Scientist: The target is an ATPase of the T2SS/T4P/T4SS family from Lysinibacillus, and the sequence may be just one domain of it.
Target sequence: MQNFESVVERKCEQLLLKAYHFGASDLLLVPESGRYRIYFRKYDKLLQAGELPNNLAERMISFYKFSAALDISERRKPQSGSFQKAMEQDQYAFRVSTLPSVFLKESLIIL
Starting binder, a nanobody, numbered straight along the chain like the target: EVQLQESGGGLVQAGGSLRLSCAASGRTSSLQNMGWFRQAPGKEREFVAEIDLRIGSTYYADSVKGRFTISRDNAKNTVYLQMNSLKPEDTAVYYCAAVENFLSDDYYWGQGTQVTVSS

Folding the sequences together gives this model.
Amino acid sequence: MQNFESVVERKCEQLLLKAYHFGASDLLLVPESGRYRIYFRKYDKLLQAGELPNNLAERMISFYKFSAALDISERRKPQSGSFQKAMEQDQYAFRVSTLPSVFLKESLIIL
Amino acid sequence: EVQLQESGGGLVQAGGSLRLSCAASGRTSSLQNMGWFRQAPGKEREFVAEIDLRIGSTYYADSVKGRFTISRDNAKNTVYLQMNSLKPEDTAVYYCAAVENFLSDDYYWGQGTQVTVSS
């Protein structure tokens, strides 16, 4: 349990840092065609930054939801929350929004 | 294809230090992260440290924070693991790992180098 959760936490942190260093205004995890796709929004354009298998994506979404004090088990209603994280020498607030999708999957948006 | 070559393993007394090196060759321009895992006898391979090759951010397992330092030399396609204040529980085969997509588990692996911490 601890080793698996530390892997997910590490990947979540890495993804946030990559979006930050890319200069993205938004990080999106979106279910598409049997997997999740990752997008960075920059200059009002969505750029595909990667993709994930569903099982890893769902655990990463749960971690971000937990960090933002959202209801992890609630997947049928939109939710919004926030968390703070130190990035280099500054403290940043990140807003987390969830959006229901078909087949009980969710999109996650981090600002 | 990427090939990884570890070096620097050996026998050391508790409290001592070792420095591991891993040189990458082949199609290294596509790599996002490199790092180190270790495997003790009878245990699963566990994460030790990882570095983002472009931005330089580092990530450590809790068990090694403050004692181990990962670093890189991008000109040589090499990462290093400085291991200080070594303990007998650090005894393991240490594997260099590299990945093109840090979100996947499709690591390239080195052959491993033995680290043995006595007393």
The structures are computed, and so is every rise or fall in binding, which reflects how a structure prediction model rates each variant's interface; nothing here is measured.
How would binding to the target shift if the binder took on L103->Y and S104->G, both in CDR3?

Colleague: It would probably weaken, and by a large margin, so the starting design remains the current lead. In that design, L103 rests against the target's I38 and L52, while the backbone of S104 hydrogen-bonds to the target's K11. With both changes in, the model finds no placement it trusts, so neither contact can be counted on. Tyrosine is bulkier and more polar than leucine, which may suit the greasy I38 and L52 less well. Glycine also loosens the backbone, and the two effects can't be separated here.

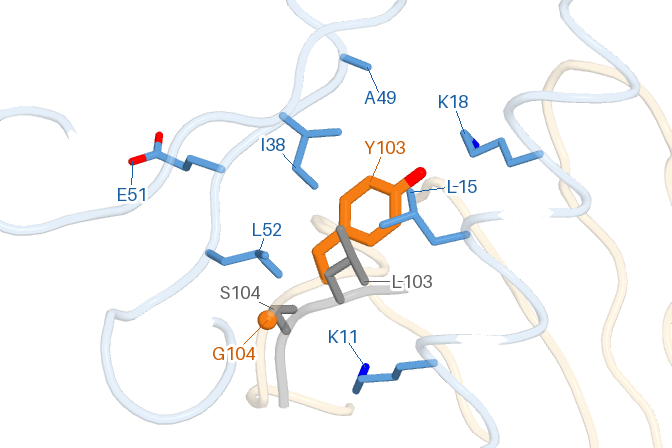
L103->Y and S104->G in close-up, old side chains gray and new ones orange, with target residues including K11, I38 and L52 in blue. Dashes in these pictures mark polar contacts in a single prediction; some don't hold up in repeat predictions, and the text doesn't count them.

Scientist: Next come R54->E and S57->A, both in CDR2. Does that variant lose affinity for the target?

Colleague: No, it is predicted to gain affinity, a plain improvement, and both changes carry forward into a new current lead. R54 has no steady partner on the target, whereas E54 forms a salt bridge with the target's K18. Position 57 only grazes the target's L17 before and after. Y59 gives up its contact with L17, so the gain comes despite a small loss. The likely reason is charge: an acid suits a lysine where an arginine does not. Still, the two changes arrive together, so S57->A may contribute.

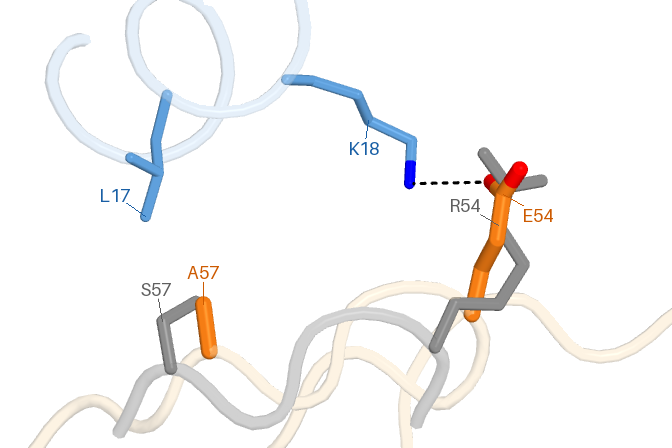
S57->A and R54->E in close-up, with the target's L17 and K18.

Scientist: In a hypothetical where the current lead acquires E50->R in CDR2 and L103->F in CDR3, which direction would binding move?

Colleague: Downward, most likely, and far down; the current lead stands. There, E50 makes a salt bridge with the target's R10 and a hydrogen bond to its Q14, and L103 sits against the target's L52. The variant has no reliable predicted pose in which to look for replacements. Putting arginine at 50 would set a positive charge facing R10, a probable source of repulsion. Phenylalanine keeps L103's greasy character but is larger, and its share of the damage is unknown.

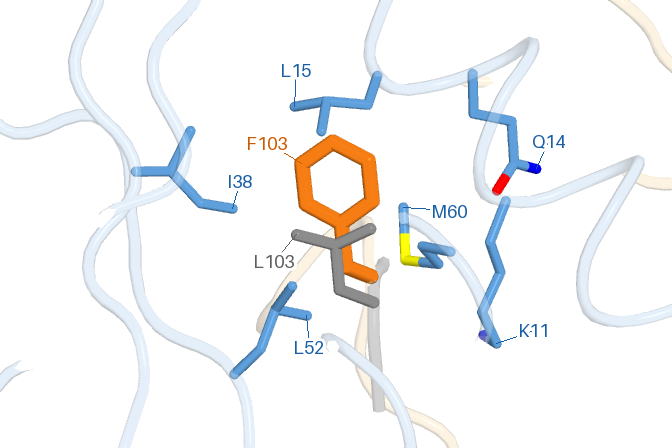
L103->F laid onto the earlier design's pose, near target residues including L15, I38 and L52.

Scientist: If Y59->N in CDR2 and L103->I in CDR3 were made, would you call the result a stronger or weaker binder?

Colleague: Weaker, by a wide predicted margin, so neither change is kept. Y59 lies against the target's E13 and Q14 in the current lead, and L103 against its L52. Once both are altered, the model cannot settle the binder on the target with any confidence. Asparagine is small and has no aromatic ring, so it probably can't cover the surface that Y59 covers. Isoleucine is as greasy as leucine and much the same size, so simple chemistry gives little reason to blame it, though the pairing leaves that open.

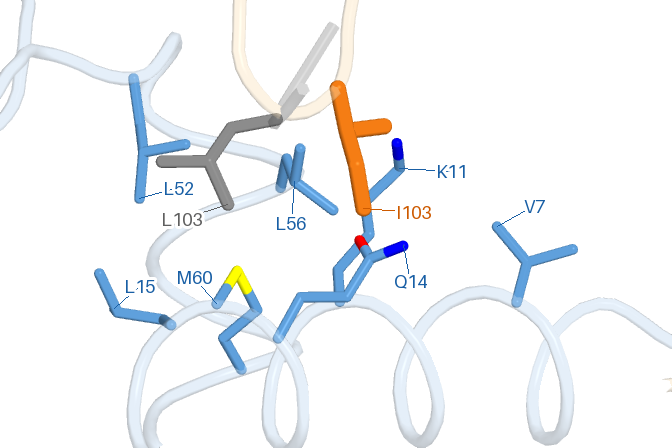
L103->I laid onto the earlier design's pose, with target residues including L15, L52 and L56.

Scientist: How would binding shift with N33->L in CDR1, D52->R in CDR2 and F102->L in CDR3?

Colleague: It would probably weaken, again heavily, and the current lead is unchanged. Before the changes, N33 has only a light touch on the target's Q14. D52 forms a salt bridge with the target's K18. F102 does more: its side chain lies over the target's Q14, L15 and K18, and its backbone hydrogen-bonds to K11. None of this survives in a pose worth trusting. The clearest suspect is D52->R, which swaps an attraction to K18 for a likely repulsion. Losing F102's ring may add to the harm, but this step can't divide the blame.

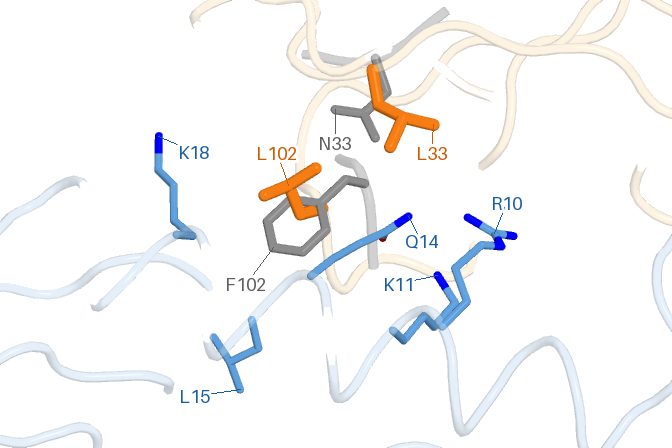
F102->L and N33->L in close-up, with target residues including K11, Q14 and K18.

Scientist: Does the variant with A57->F in CDR2 and L103->W in CDR3 lose affinity for the target?

Colleague: Yes, a large loss is predicted, and the current lead keeps A57 and L103. A57 merely brushes the target's L17, while L103 sits against its L52. Both replacements are much bigger and aromatic, and the model no longer gives a dependable arrangement of the two proteins. Crowding is a reasonable inference, since each position trades a modest side chain for a bulky one. Which of the two does more harm is not resolved.

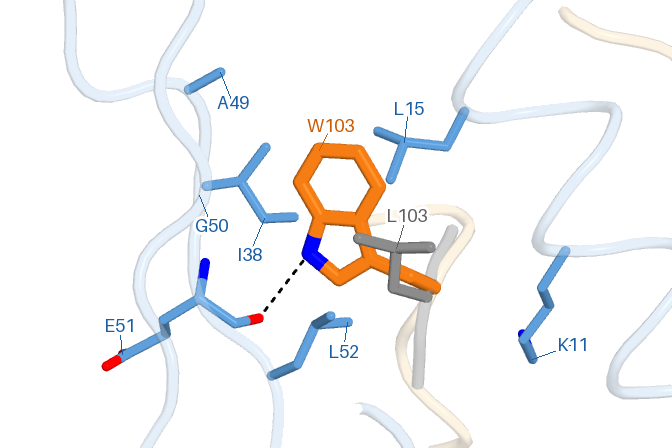
L103->W in close-up, with target residues including L15, I38 and L52.

Scientist: Suppose the current lead acquires Q32->S in CDR1, plus V99->P and N101->D in CDR3. Which way would binding move?

Colleague: Upward, most likely, a plain gain, and all three changes join the current lead. Curiously, none of them makes a steady contact with the target. Q32 and V99 have none before or after, and N101 gives up a slight touch on the target's E51. The differences show up next door. The backbone of L103 now hydrogen-bonds to the target's K11, and its side chain rests on K11 too. In exchange, F102 loses its backbone hydrogen bond to K11 and its contact with Q14. Perhaps the changes resettle the CDR3 loop, as proline stiffens a backbone, but no single one can be credited.

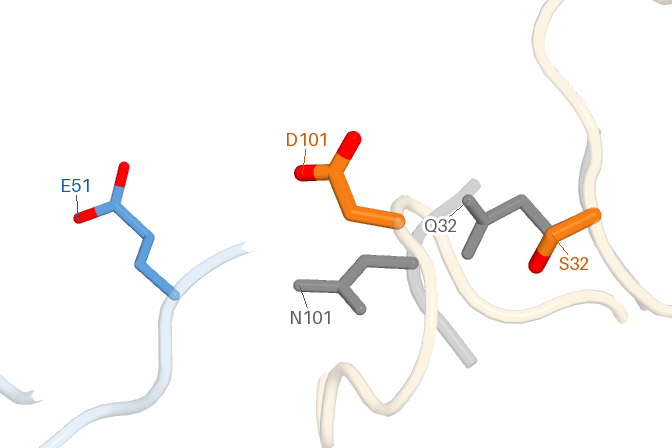
N101->D and Q32->S in close-up, with the target's E51.

Scientist: Now E54->D and A57->S in CDR2, with P99->I in CDR3. Stronger or weaker?

Colleague: Weaker, with a large predicted drop, so E54, A57 and P99 stay. Aspartate keeps the negative charge of E54 but is shorter, and the salt bridge to the target's K18 fades to a glancing touch. Position 57 still only skims L17, and position 99 still has no partner. Meanwhile Y59 regains L17, and F102 recovers Q14 and its backbone hydrogen bond to K11, while L103 loses both of its links to K11. Reach at position 54 probably matters, yet with so much contact retained, the contacts don't fully account for so steep a fall.

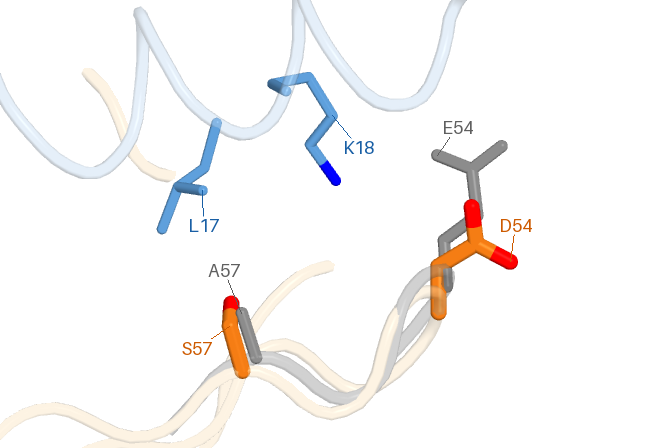
E54->D and A57->S in close-up, with the target's L17 and K18.

Scientist: How would binding shift if the current lead took on E54->K in CDR2 and P99->K in CDR3?

Colleague: It would probably weaken a great deal, and the current lead holds. E54 loses its salt bridge with the target's K18, and K54 finds no steady contact instead. At 99, where proline touches nothing, the new lysine comes close to the target's K11, another positive charge. Elsewhere F102 picks up Q14 and L103 lets go of L15. Charge offers a consistent explanation at both sites: this patch of the target is rich in lysine, so added lysines on the binder are likely to be repelled.

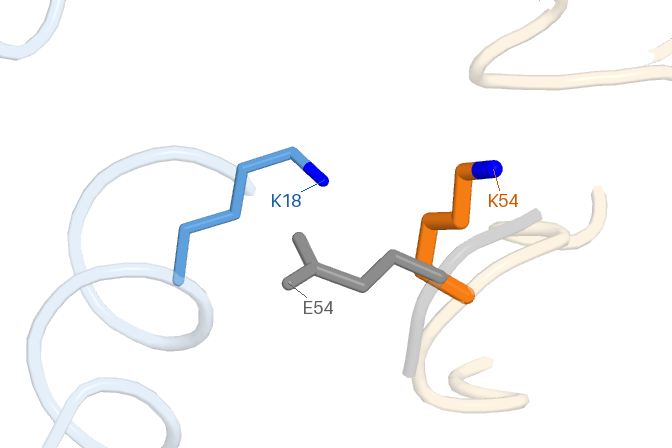
E54->K in close-up, with the target's K18.

Scientist: Does a variant with I55->M in CDR2, and F102->N and D105->R in CDR3, lose affinity?

Colleague: Yes, affinity is predicted to fall sharply, and none of the three is adopted. In the current lead, I55 sits against the target's L17 and H21, F102 covers L15 and K18, and D105 makes a salt bridge with K11. The altered binder has no placement the model stands behind. Two of the swaps look costly on simple grounds: asparagine is polar and lacks the ring of F102, and arginine at 105 would probably repel K11. Methionine is still greasy, so its role is harder to judge.

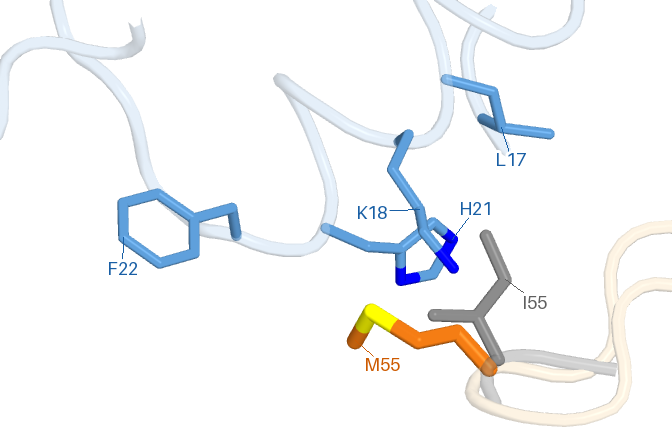
I55->M laid onto the earlier design's pose, with target residues L17, K18, H21 and F22.

Scientist: If the current lead acquires Y59->H in CDR2 and L103->R in CDR3, which direction would binding move?

Colleague: Downward, most likely, and strongly; the current lead is untouched. Y59 now rests against the target's R10, E13 and Q14. L103 lies along K11, L15 and L52, with its backbone hydrogen-bonded to K11. The variant leaves the model without a credible docking, so these contacts can't be assumed to persist. Arginine places a charge where leucine meets greasy residues and a lysine, a likely mismatch on both counts. Histidine keeps an aromatic ring, though a smaller one, and its own effect is hidden by the pairing.

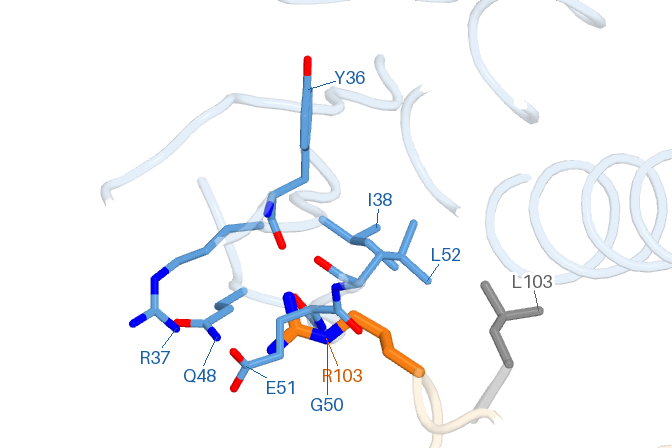
L103->R laid onto the earlier design's pose, with target residues including R37, I38 and L52.

Scientist: What about E54->Y and Y59->L in CDR2, together with F102->L in CDR3: a stronger or weaker binder?

Colleague: Weaker, and by a lot in the prediction, so all three original residues remain. E54 holds the target's K18 through a salt bridge, Y59 covers R10, E13 and Q14, and F102 lies over L15 and K18. After the changes, the model offers no firm answer on how the proteins meet. Tyrosine has no negative charge to pair with K18, and both leucines remove an aromatic ring. Any of these could plausibly hurt, and the step doesn't rank them.

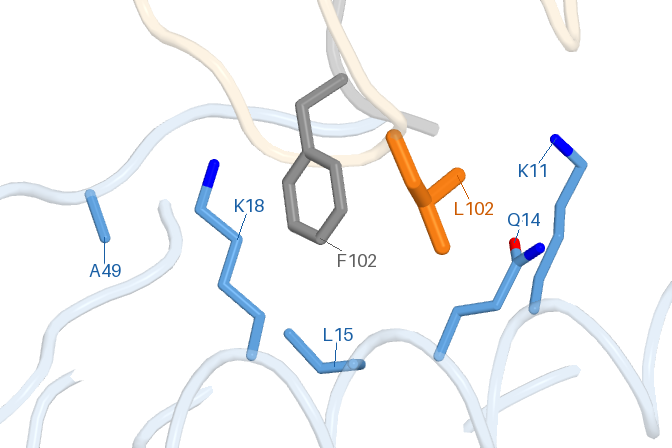
F102->L in close-up, with target residues including K11, L15 and K18.

Scientist: How would binding shift with I55->W in CDR2 and F102->Q in CDR3?

Colleague: It would probably weaken, once more by a large amount, and the current lead carries on. I55 touches the target's L17 and H21, and F102 touches L15 and K18. With tryptophan and glutamine in their places, the predicted complex is too uncertain to read contacts from. Tryptophan is far larger than isoleucine and may not fit beside L17 and H21. Glutamine is polar and has no ring, so it is a poor stand-in for phenylalanine against L15. Either could be responsible.

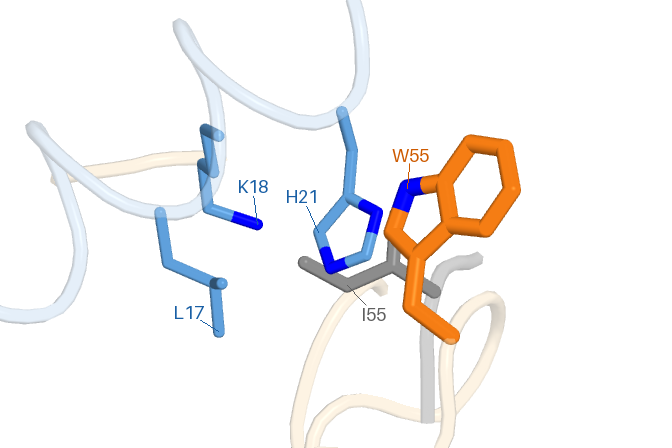
I55->W in close-up, with the target's L17, K18 and H21.

Scientist: Does Y59->R in CDR2 with S104->M in CDR3 cost the binder affinity?

Colleague: Yes, a large loss is expected, and the current lead keeps Y59 and S104. Y59 spans the target's R10, E13 and Q14, and the backbone of S104 hydrogen-bonds to K11. The variant gives no pose firm enough to show either one surviving. Arginine at 59 could in principle attract E13, but it would also face R10, and it lacks tyrosine's ring. At 104 the contact belongs to the backbone, so methionine doesn't remove it directly; its added bulk may disturb it, but that is uncertain.

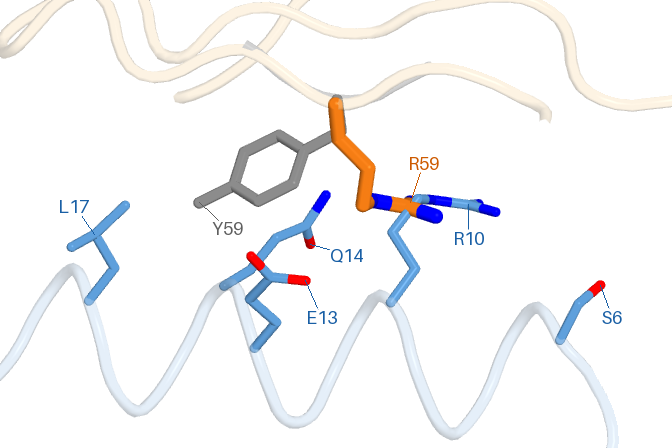
Y59->R laid onto the earlier design's pose, with target residues including R10, E13 and Q14.

Scientist: Imagine the current lead with E50->T and I55->S in CDR2, and F102->V in CDR3. Which way does binding go?

Colleague: Downward, most likely, and far; nothing is carried forward. E50 pairs with the target's R10 and hydrogen-bonds to Q14, I55 sits against L17 and H21, and F102 against L15 and K18. The model can't place the changed binder convincingly. All three replacements are smaller, and threonine also drops the charge that R10 pairs with. Less charge and less greasy surface make a sensible explanation for the combined fall, without showing which loss matters most.

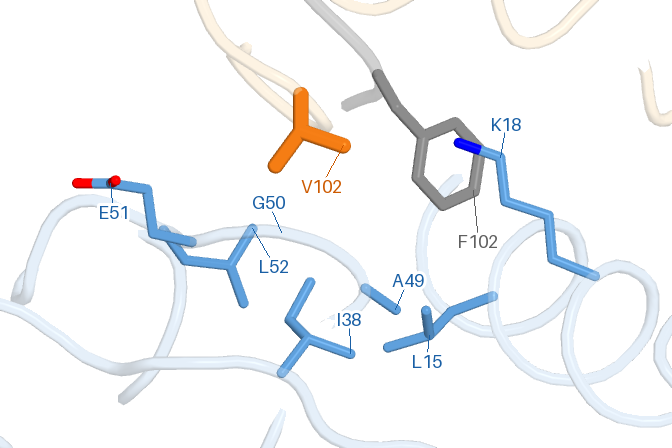
F102->V in close-up, with target residues including L15, K18 and L52.

Scientist: Would N33->Y in CDR1, with L103->H and S104->R in CDR3, make a stronger or weaker binder?

Colleague: Weaker, with another large predicted drop, so the current lead stays put. N33 makes only faint contact with the target's Q14. L103 is busier, lying against K11, L15 and L52 with a backbone hydrogen bond to K11, and S104 adds a second backbone hydrogen bond to K11. No trustworthy pose emerges from the changed sequence. Histidine is more polar than leucine, and arginine brings positive charge near K11, so both CDR3 changes look unfavorable. Tyrosine at 33 adds bulk, with an effect that can't be singled out.

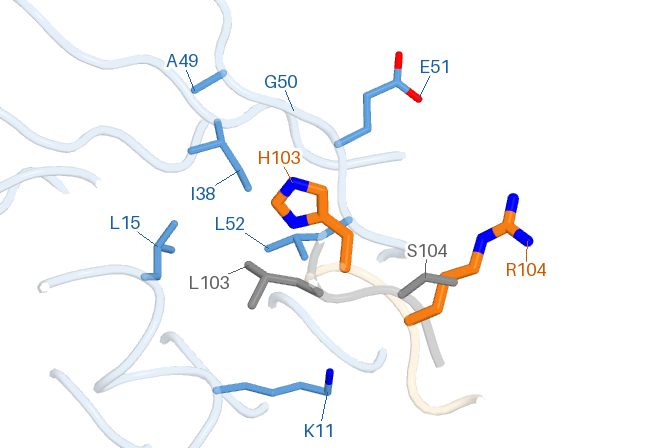
L103->H and S104->R in close-up, with target residues including K11, L15 and L52.

Scientist: How would binding shift with D52->V and Y59->A in CDR2, and S104->Q in CDR3?

Colleague: It would probably weaken severely, and the current lead is retained. D52 forms a salt bridge with the target's K18, Y59 covers R10, E13 and Q14, and S104 offers its backbone contact to K11. The prediction for the variant is too unsure to preserve any of them. Valine can't pair with a lysine's charge, and alanine leaves most of Y59's surface uncovered. Those two losses probably weigh on the result, while glutamine's part is unclear.

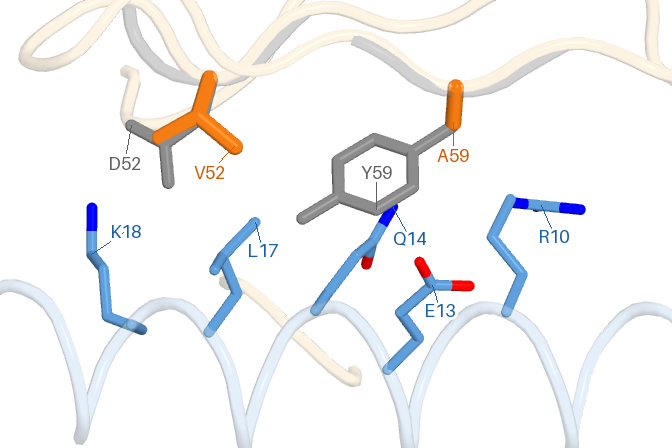
Y59->A and D52->V laid onto the earlier design's pose, with target residues including R10, E13 and K18.

Scientist: And does the variant with I55->V in CDR2 and D105->L in CDR3 lose affinity?

Colleague: Yes, much of it is predicted to go, and the current lead is kept. Here the contacts can be followed. V55 still meets the target's H21 but no longer reaches L17. L105 gives up the salt bridge with K11 and rests against L56 instead. Y107 gains a hydrogen bond to K11, while L103 loses its backbone one. The new contacts evidently don't compensate in the prediction. Losing the acid that pairs with K11 is a likely cause, with valine's smaller size a possible second.

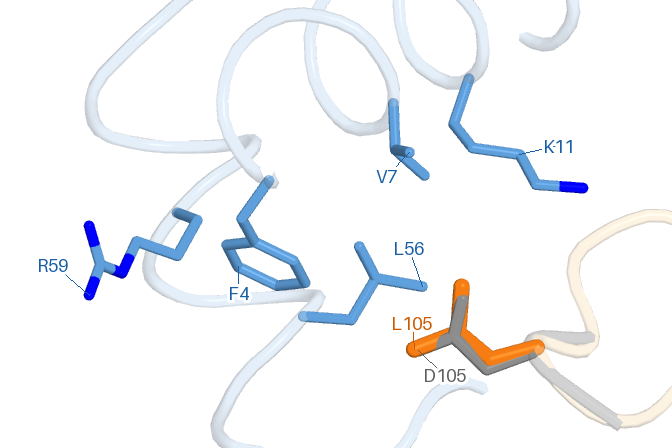
D105->L in close-up, with target residues including K11, L56 and R59.

Scientist: Which design is best overall, then, and what does this target want from a binder?

Colleague: The best is the one carrying R54->E, S57->A, Q32->S, V99->P and N101->D, predicted to be far better than the start, though its interface is modelled with only moderate confidence.
Final binder: EVQLQESGGGLVQAGGSLRLSCAASGRTSSLSNMGWFRQAPGKEREFVAEIDLEIGATYYADSVKGRFTISRDNAKNTVYLQMNSLKPEDTAVYYCAAPEDFLSDDYYWGQGTQVTVSS

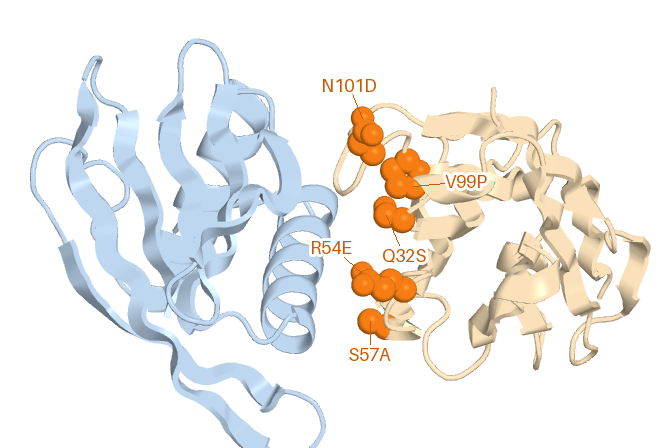
The whole final complex, target pale blue and binder pale orange, with the side chains that differ from the start as orange spheres.

Colleague: The predictions favor acids facing the target's basic residues: E50 for R10, D52 and E54 for K18, and D105 for K11. At 54, glutamate does better than arginine, lysine, tyrosine or the shorter aspartate, always with other changes alongside. Avoid positive charge at all four positions, and near K11 generally.

Between those charges, keep greasy and aromatic side chains: I55 by L17 and H21, F102 over L15 and K18, L103 against L15 and L52, and Y59 across R10, E13 and Q14. Every replacement tried at these four falls far short, including close relatives such as isoleucine at 103 and valine at 55. But each came with a partner change, so treat them as positions to protect, not proven requirements. S104 deserves the same caution: its contact is through the backbone, yet no variant that changes it holds up.

Finally, residues that touch nothing can still matter. S32, P99 and D101 arrive with a predicted gain and no steady contacts of their own, and which of them helps remains open.